# Designing a minibinder for RsfS

The target is ribosomal silencing factor RsfS.

Target sequence: MAGVSGDTELIKNMIVSIIDQNKGHDIVTFDVQNKTIIAKYMIIASGDSSRHVKALAEHVIKSLKPHDKADVEGMDEGNWVIVNFQGIMVHIFRPEVREYYKIEELWN

Starting binder sequence: MSKEDRIYYTFKLKDGSTVTIGFDENGQVVEIYDDEIGEAESLEDMLELIENDPNLTEQEKIEKKLLILVADMQAFDKLPEELRRKAFKNQ

Here is the predicted structure of the unmutated complex.
């Protein structure tokens, strides 16, 4: 990777692009660096089914392997998968689960 | 007795606390106990307890709320499918 290797914003943009290319939808991004210590960026997206949610997460994880190890939660059920990578927290939901938890409201 | 009909799951959170979440026969959260925050009778009430906790900074409140929401999802995913379906219908 050229002179911006490890740039968190560039990696965040790559993850958004991967989710979009694989038909993830309702993709939103929050810059949370000044609001919490748990992440710099939070990406929230939806898949159409548990299988689609898991596939989206797998695409994201595979894209990150050349850089470093990601932490993953929720993959077994595929209702809400969380991928943590270098200050980027990716949340991939089934739509009804997303509506129930409304985690976007933490940043309003 | 309503408590004997509840399903409980217990998790250790990334901040080192332990949370127990109890569901009723319709898949609704009716009890949440966090050993650092206290006890609430709903997810919304627990989020309010966190918001009003005098020992947490604003950043710590956001972190704790997210940890509780994730724990609730993990507990929900362990519920029998029938209860999971009931919970969505009662939303």
């Amino acid at each position: 990777m050229a002179g911006v290797s490890g740039d968190t914003e560039l990696i965040k943009n790559m993850i958004v692009s991967i989710i979009d290319q694989n038909k993830g939808h309702d993709i939103v991004t929050f810059d949370v660096q000044n609001k919490t210590i748990i992440a710099k960026y939070m990406i929230i997206a939806s898949g159409d089914s548990s299988r689609h949610v898991k596939a989206l997460a797998e695409h994201v994880i595979k894209s990150l392997k050349p850089h470093d190890k990601a932490d993953v939660e929720g993959m077994d059920e595929g209702n809400w998968v969380i991928v943590n990578f270098q200050g980027i927290m990716v949340h991939i939901f089934r739509p009804e689960v997303r509506e129930y938890y409304k985690i976007e409201e933490l940043w309003n | 007795m309503s408590k004997e009909d509840r399903i409980y799951y217990t998790f250790k959170l990334k901040d080192g606390s332990t949370v127990t979440i109890g569901f009723d026969e319709n898949g609704q959260v009716v009890e949440i106990y966090d050993d650092e925050i206290g006890e609430a009778e709903s997810l919304e009430d627990m989020l309010e307890l966190i918001e009003n906790d005098p020992n947490l900074t604003e950043q710590e409140k956001i972190e704790k709320k997210l940890l509780i929401l994730v724990a609730d999802m993990q507990a929900f995913d362990k519920l029998p499918e029938e209860l999971r379906r009931k919970a969505f219908k009662n939303q």

All structures and binding outcomes described here are computed predictions, not laboratory measurements.

## Variant 1

The starting design is the first baseline. In its second helix, Gln74 hydrogen-bonds to target Glu73. What does swapping Gln74 to Lys do?

Prediction: Expected affinity is about the same, and the baseline stays. Lys74 forms a salt bridge with target Glu73, which may be worth little more than the hydrogen bond it replaces.

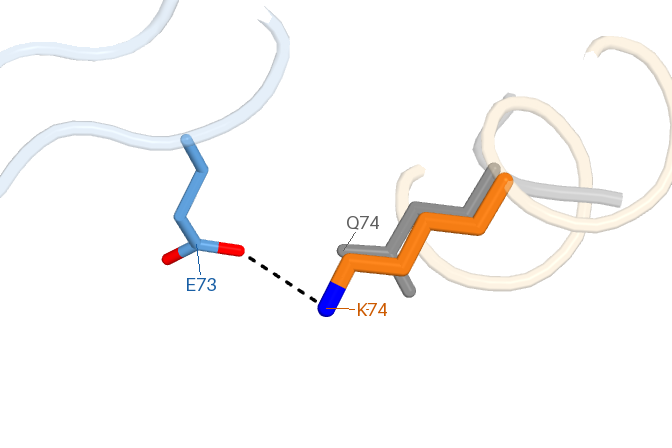
Gln74 to Lys, with the old side chain gray, the new one orange and target Glu73 blue. Each close-up shows one of several predicted models, with close polar atoms joined by dashes; the text goes by what most predictions agree on, which may be fewer bonds.

## Variant 2

Binder Lys65, in the same helix, rests against target Leu106. How does Lys65 to Arg fare?

Prediction: The two designs come out level, so the swap is dropped. Arg65 also lies against target Leu106, suggesting that either long, positive side chain can supply this contact.

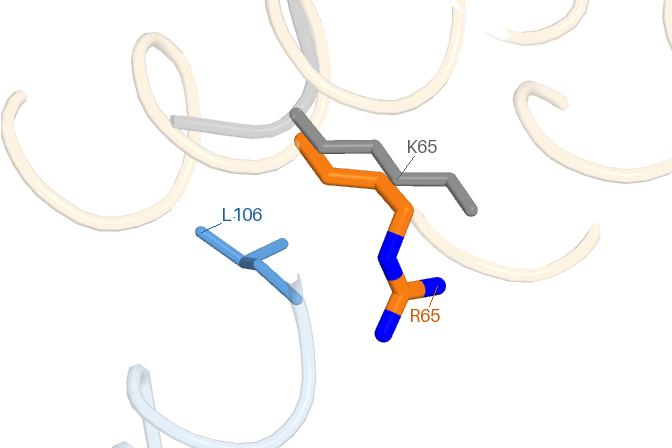
Lys65 to Arg beside target Leu106.

## Variant 3

Glu63, in the binder's second helix, packs against target Ile38. What follows from Glu63 to Val?

Prediction: The swap is expected to reduce affinity sharply and is discarded. The binder cannot be placed reliably, so no new contacts can be read. Valine's short, branched side chain may suit the helix poorly.

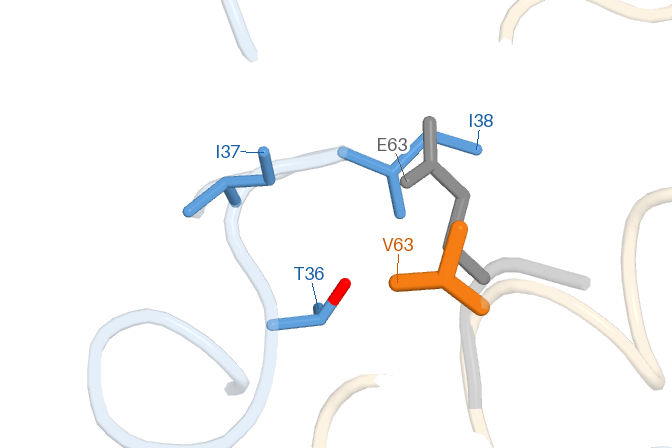
Glu63 to Val with target Thr36, Ile37 and Ile38.

## Variant 4

Farther along that helix, binder Phe76 has no consistent contact with the target. What happens with Phe76 to Arg?

Prediction: This variant comes out ahead and becomes the baseline. Arg76 lies against target Tyr100 and hydrogen-bonds to it, while binder Phe88 gains contact with target Val97 and Tyr100. A long side chain with a polar tip probably helps extend the interface here.

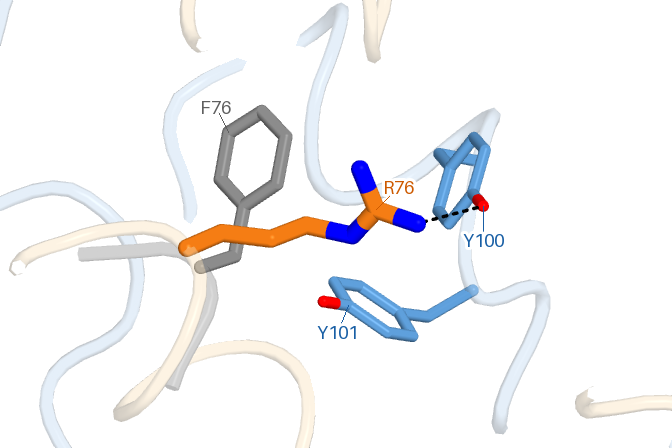
Phe76 to Arg near target Tyr100 and Tyr101.

## Variant 5

In the second helix, binder Ile62 touches target Trp107, and binder Leu69 touches target Trp80 and Tyr101. Binder Asp77 hydrogen-bonds to target Asn79 and sits against the like-charged target Glu77. What comes of combining Ile62 to Asp, Leu69 to Ile and Asp77 to His?

Prediction: The combination is far inferior by the score and is set aside. No trustworthy bound arrangement emerges. Placing a charge beside target Trp107 could be costly, but the swaps' effects cannot be separated.

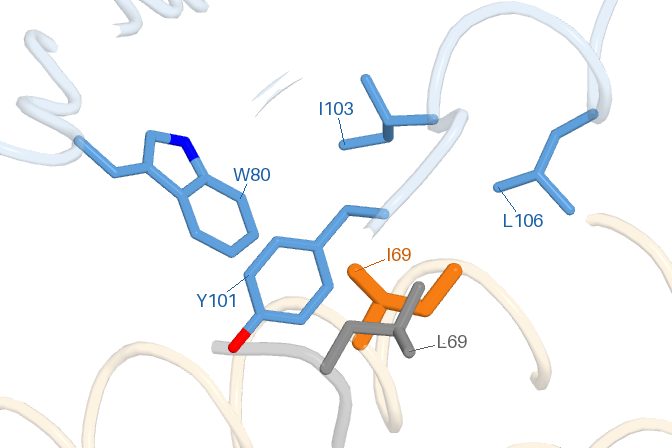
Leu69 to Ile with target Trp80, Tyr101, Ile103 and Leu106.

## Variant 6

Lys14, in a binder loop, forms a salt bridge with target Glu73. Binder Leu69 meets target Trp80 and Tyr101, and binder Asp77 meets target Glu77 and Asn79. How do Lys14 to Leu, Leu69 to Phe and Asp77 to Glu fare together?

Prediction: Expected affinity hardly moves, and the baseline stands. Phe69 additionally reaches target Ile103 and Leu106, but Leu14 loses the salt bridge and the binder's new Glu77 lacks the bond to target Asn79. Gains and losses may cancel.

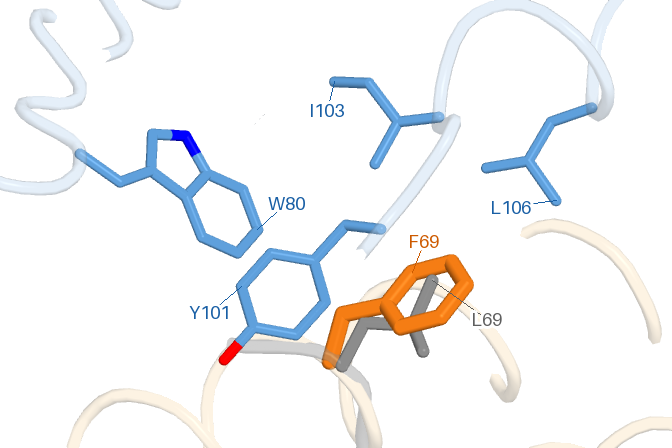
Leu69 to Phe among target Trp80, Tyr101, Ile103 and Leu106.

## Variant 7

From the second helix, binder Leu66 nestles against target Trp80, Met89, His91 and Leu106. What does Leu66 to Val do?

Prediction: It comes out behind and is not kept. Val66 touches only target Ile38, which binder Glu63 no longer contacts. Valine is probably too short to fill this largely hydrophobic patch.

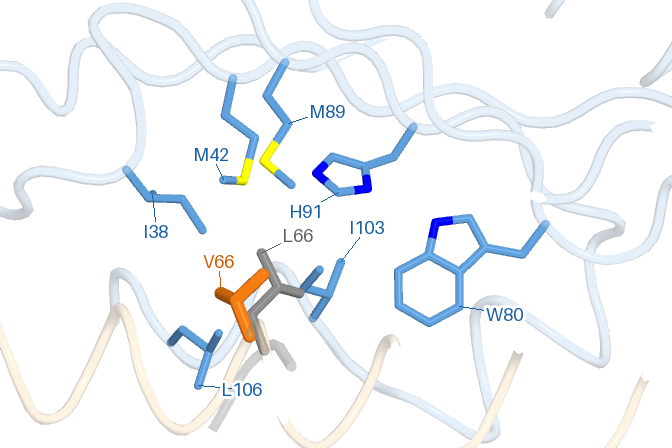
Leu66 to Val with target residues including Ile38, Trp80, Met89, His91 and Leu106.

## Variant 8

Binder Gln28, in a loop, has no stable target contact, and binder Gln74 only grazes target Glu73. Phe88, in the binder's third helix, touches target Val97, Tyr100 and Tyr101. What results from Gln28 to Glu, Gln74 to Arg and Phe88 to Arg?

Prediction: Together they are expected to enhance affinity, and all enter the baseline. Arg74 lies against target Glu73, forms a salt bridge with it and hydrogen-bonds to the backbone of target Trp80. Neither Glu28 nor Arg88 holds a target contact. Arg74 is thus a plausible contributor, though this variant does not isolate it.

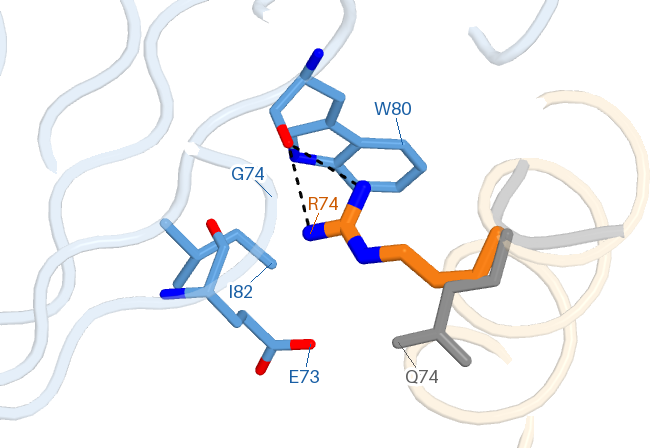
Gln74 to Arg with target Glu73, Gly74, Trp80 and Ile82.

## Variant 9

Early in the second helix, binder Gln59 touches target Lys35 and Thr36 and hydrogen-bonds to the backbone of target Asn34. How does Gln59 to Trp compare?

Prediction: It is comparable by the score and is not adopted. Trp59 gives up the hydrogen bond and rests on target Thr36 and Ile37, apparently an even trade.

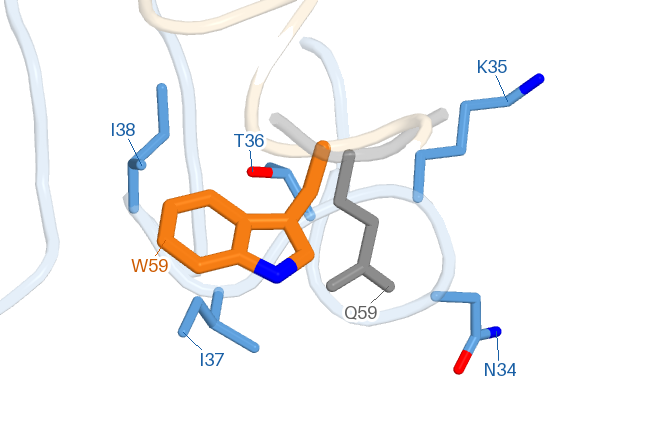
Gln59 to Trp beside the target loop from Asn34 through Ile38.

## Variant 10

Met73, in the binder's second helix, contacts target Asn79, Trp80, Val97 and Tyr101, and its backbone hydrogen-bonds to that tyrosine. What is the effect of Met73 to Phe?

Prediction: The variant falls behind, leaving the baseline in place. Phe73 keeps the same partners, but binder Leu66 and Leu69 both lose target Trp80. The rigid ring may disturb neighboring packing that flexible methionine permits.

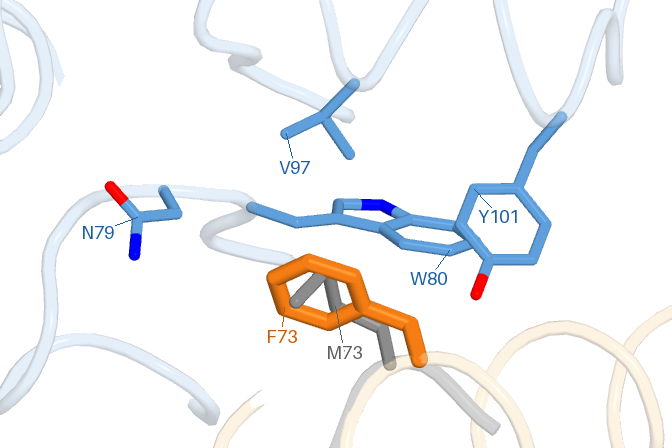
Met73 to Phe with target Asn79, Trp80, Val97 and Tyr101.

## Variant 11

Binder Gln59 still bonds to the backbone of target Asn34 and touches target Lys35 and Thr36. What about Gln59 to Glu?

Prediction: No appreciable change in affinity is expected, and glutamine stays. Glu59 retains the packing without the hydrogen bond, suggesting that this bond contributes little.

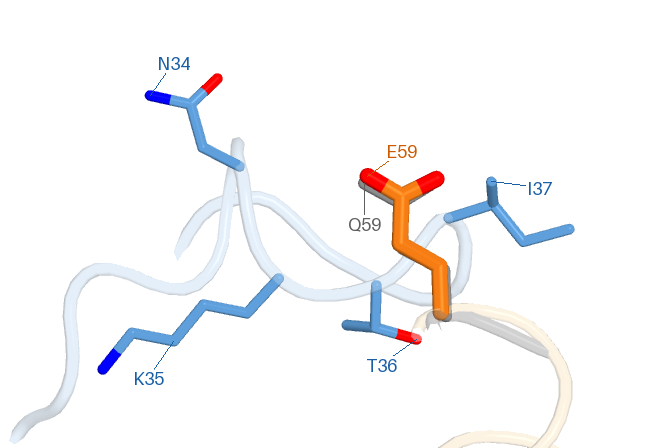
Gln59 to Glu with target Asn34, Lys35, Thr36 and Ile37.

## Variant 12

Binder Leu69 lies against target Trp80 and Tyr101. What does Leu69 to Ile do alone?

Prediction: It comes out far behind and is rejected. Ile69 touches the same residues, so the contacts do not explain the drop. Branching next to the backbone may strain the helix or its fit.

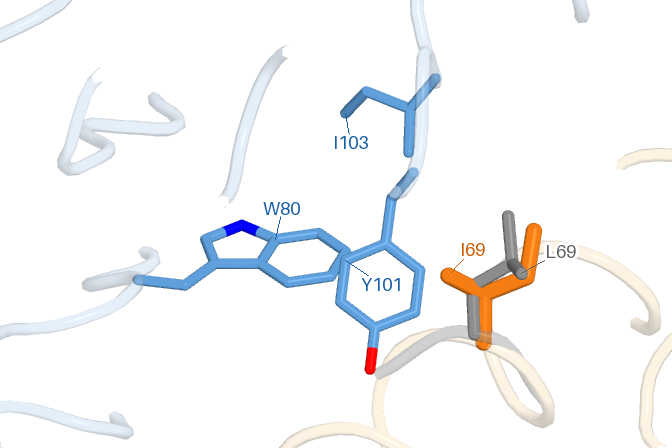
Leu69 to Ile near target Trp80, Tyr101 and Ile103.

## Variant 13

Binder Gln59 contacts target Asn34, Lys35 and Thr36; binder Arg76 now just brushes target Tyr100 and Tyr101; and binder Asp77 bonds to target Asn79 beside target Glu77. How do Gln59 to Glu, Arg76 to Ala and Asp77 to Arg perform?

Prediction: The set is expected to reduce affinity greatly and is dropped. Glu59 keeps only target Thr36, Ala76 has no lasting contact, and Arg77 touches target Glu77 without bonding to target Asn79. Binder Lys14 also loses its salt bridge. Since Gln59 to Glu was neutral alone, the other swaps are the likelier causes.

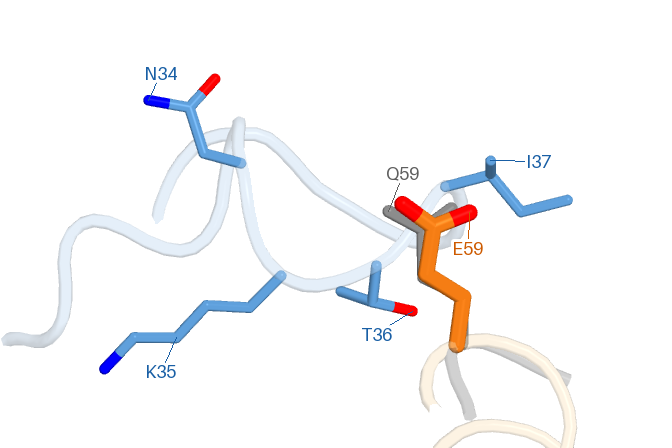
Gln59 to Glu alongside target Asn34 through Ile37.

## Variant 14

Binder Leu69 remains against the rings of target Trp80 and Tyr101. What happens with Leu69 to Lys?

Prediction: Superior by the score, this variant becomes the baseline. Lys69 preserves both contacts and adds a hydrogen bond to the backbone of target Tyr101. Its carbon chain probably stands in for leucine while its amino group reaches a carbonyl oxygen.

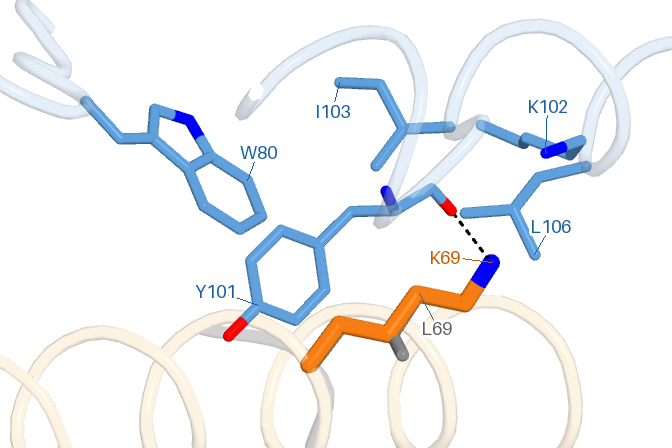
Leu69 to Lys with target Trp80, Tyr101, Lys102, Ile103 and Leu106.

## Variant 15

Binder Gln59 touches target Lys35 and Thr36, binder Lys69 engages target Trp80 and Tyr101, and binder Arg76 hydrogen-bonds to target Tyr100. What follows from Gln59 to Tyr, Lys69 to Ala and Arg76 to Gln?

Prediction: The baseline holds, as this variant is inferior by the score. Tyr59 bonds to the backbone of target Asn34, and binder Arg85 reaches target Tyr100 and Tyr101. However, Ala69 keeps only its packing and Gln76 has no steady partner. Their lost hydrogen bonds may outweigh the gains.

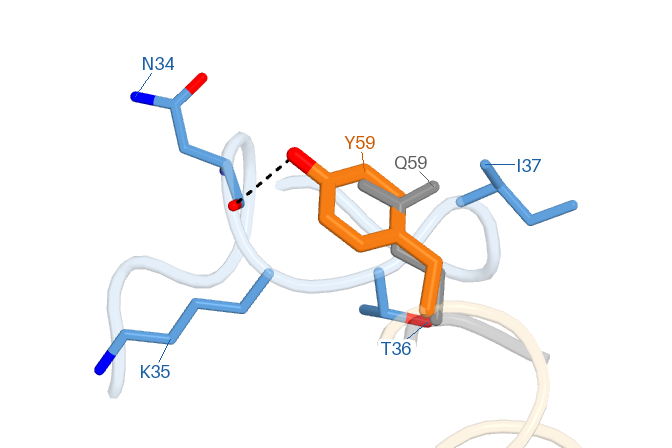
Gln59 to Tyr with target Asn34, Lys35, Thr36 and Ile37.

## Variant 16

Binder Glu63 touches target Ile38; binder Leu66 meets target Trp80, His91, Ile103 and Leu106; and binder Arg74 links target Glu73 and the Trp80 backbone. How do Glu63 to Arg, Leu66 to Met and Arg74 to Ser fare?

Prediction: They come out far behind, and none is kept. Arg63 still touches target Ile38, and Met66 exchanges target Trp80 for Ile38 and Met42. Ser74 makes no regular contact, a likely cost, although the other swaps may share responsibility.

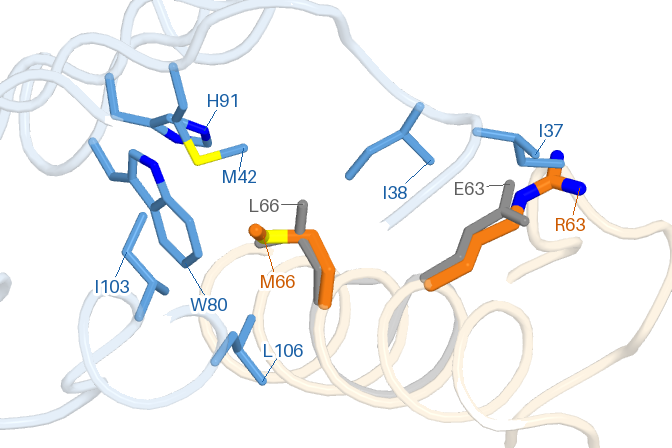
Leu66 to Met and Glu63 to Arg with target residues including Ile38, Met42, Trp80 and His91.

## Variant 17

In the second helix, binder Val70 touches target Trp80 and Ile82; binder Met73 meets target Asn79, Trp80, Val97 and Tyr101; and binder Arg74 holds target Glu73 and Trp80. What do Val70 to Phe, Met73 to Ile and Arg74 to Tyr do?

Prediction: These swaps are expected to reduce affinity and are discarded. Phe70 adds contact with target Glu73, Ile73 loses target Asn79, and Tyr74 has no stable partner. The extra packing probably cannot replace arginine's polar interactions.

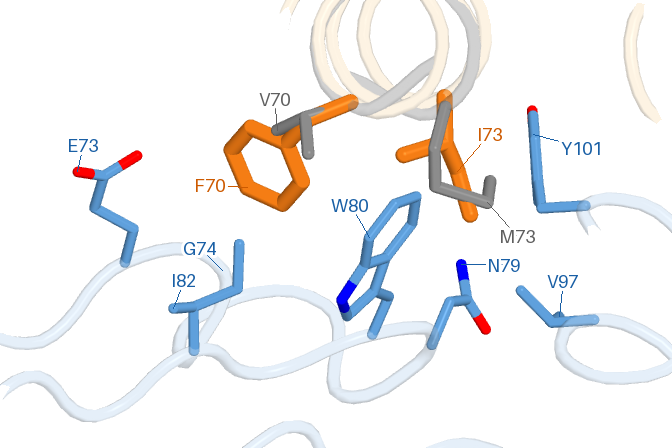
Met73 to Ile and Val70 to Phe with target residues including Glu73, Asn79, Trp80 and Ile82.

## Variant 18

Binder Arg74 pairs with target Glu73 and bonds to the backbone of target Trp80. What does Arg74 to Tyr do by itself?

Prediction: It is far inferior by the score, so arginine stays. Tyr74 hydrogen-bonds to target Glu73, but the salt bridge and backbone bond disappear, and binder Met73 loses target Asn79 and Val97. Arginine's charge and forked tip seem to matter together.

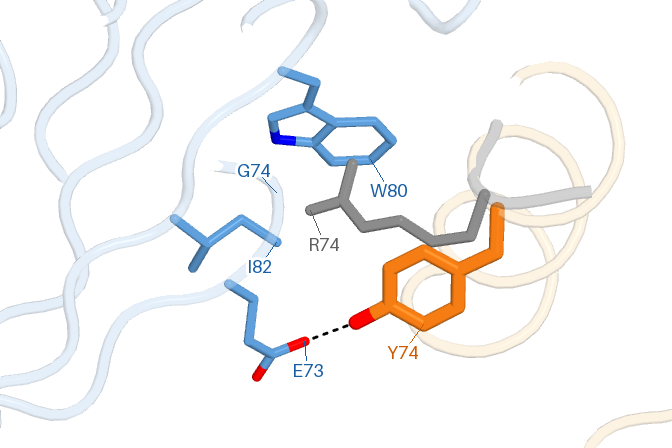
Arg74 to Tyr with target Glu73, Gly74, Trp80 and Ile82.

## The final design

The best design is variant 14, carrying Gln28 to Glu, Leu69 to Lys, Gln74 to Arg, Phe76 to Arg and Phe88 to Arg. It comes out far ahead of the start in the prediction, with a confidently modelled interface.

Final sequence: MSKEDRIYYTFKLKDGSTVTIGFDENGEVVEIYDDEIGEAESLEDMLELIENDPNLTEQEKIEKKLLIKVADMRARDKLPEELRRKARKNQ

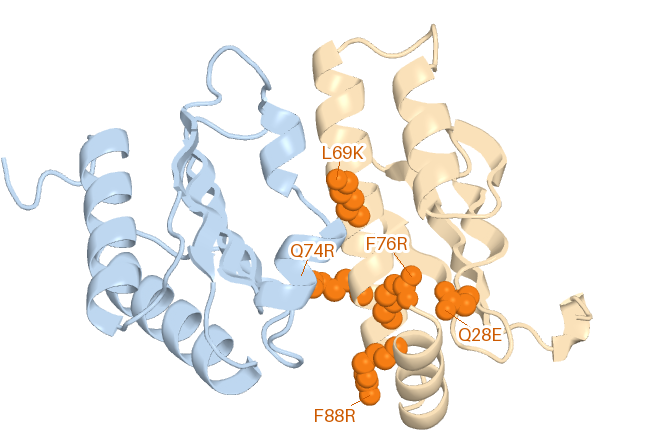
The final complex, with the target pale blue, the binder pale orange and side chains that differ from the start as orange spheres.

## What RsfS wants from a binder

The predictions favor an interface carried by the binder's second helix. Its Leu66, Val70 and Met73 supply hydrophobic packing around target Trp80, with leucine preferred over valine at 66 and methionine over phenylalanine at 73.

Around this core, they favor long binder side chains that donate hydrogen bonds: Lys69 to the backbone of target Tyr101, Arg74 to target Glu73 and the Trp80 backbone, and Arg76 to target Tyr100. Positive charge alone seems insufficient, since lysine at 74 only matches glutamine.

Binder position 59 tolerates tryptophan or glutamate, and 65 accepts arginine. The predictions argue against tyrosine at 74, and against side chains that branch next to the backbone at 63, 66 and 69, even when the swap looks conservative.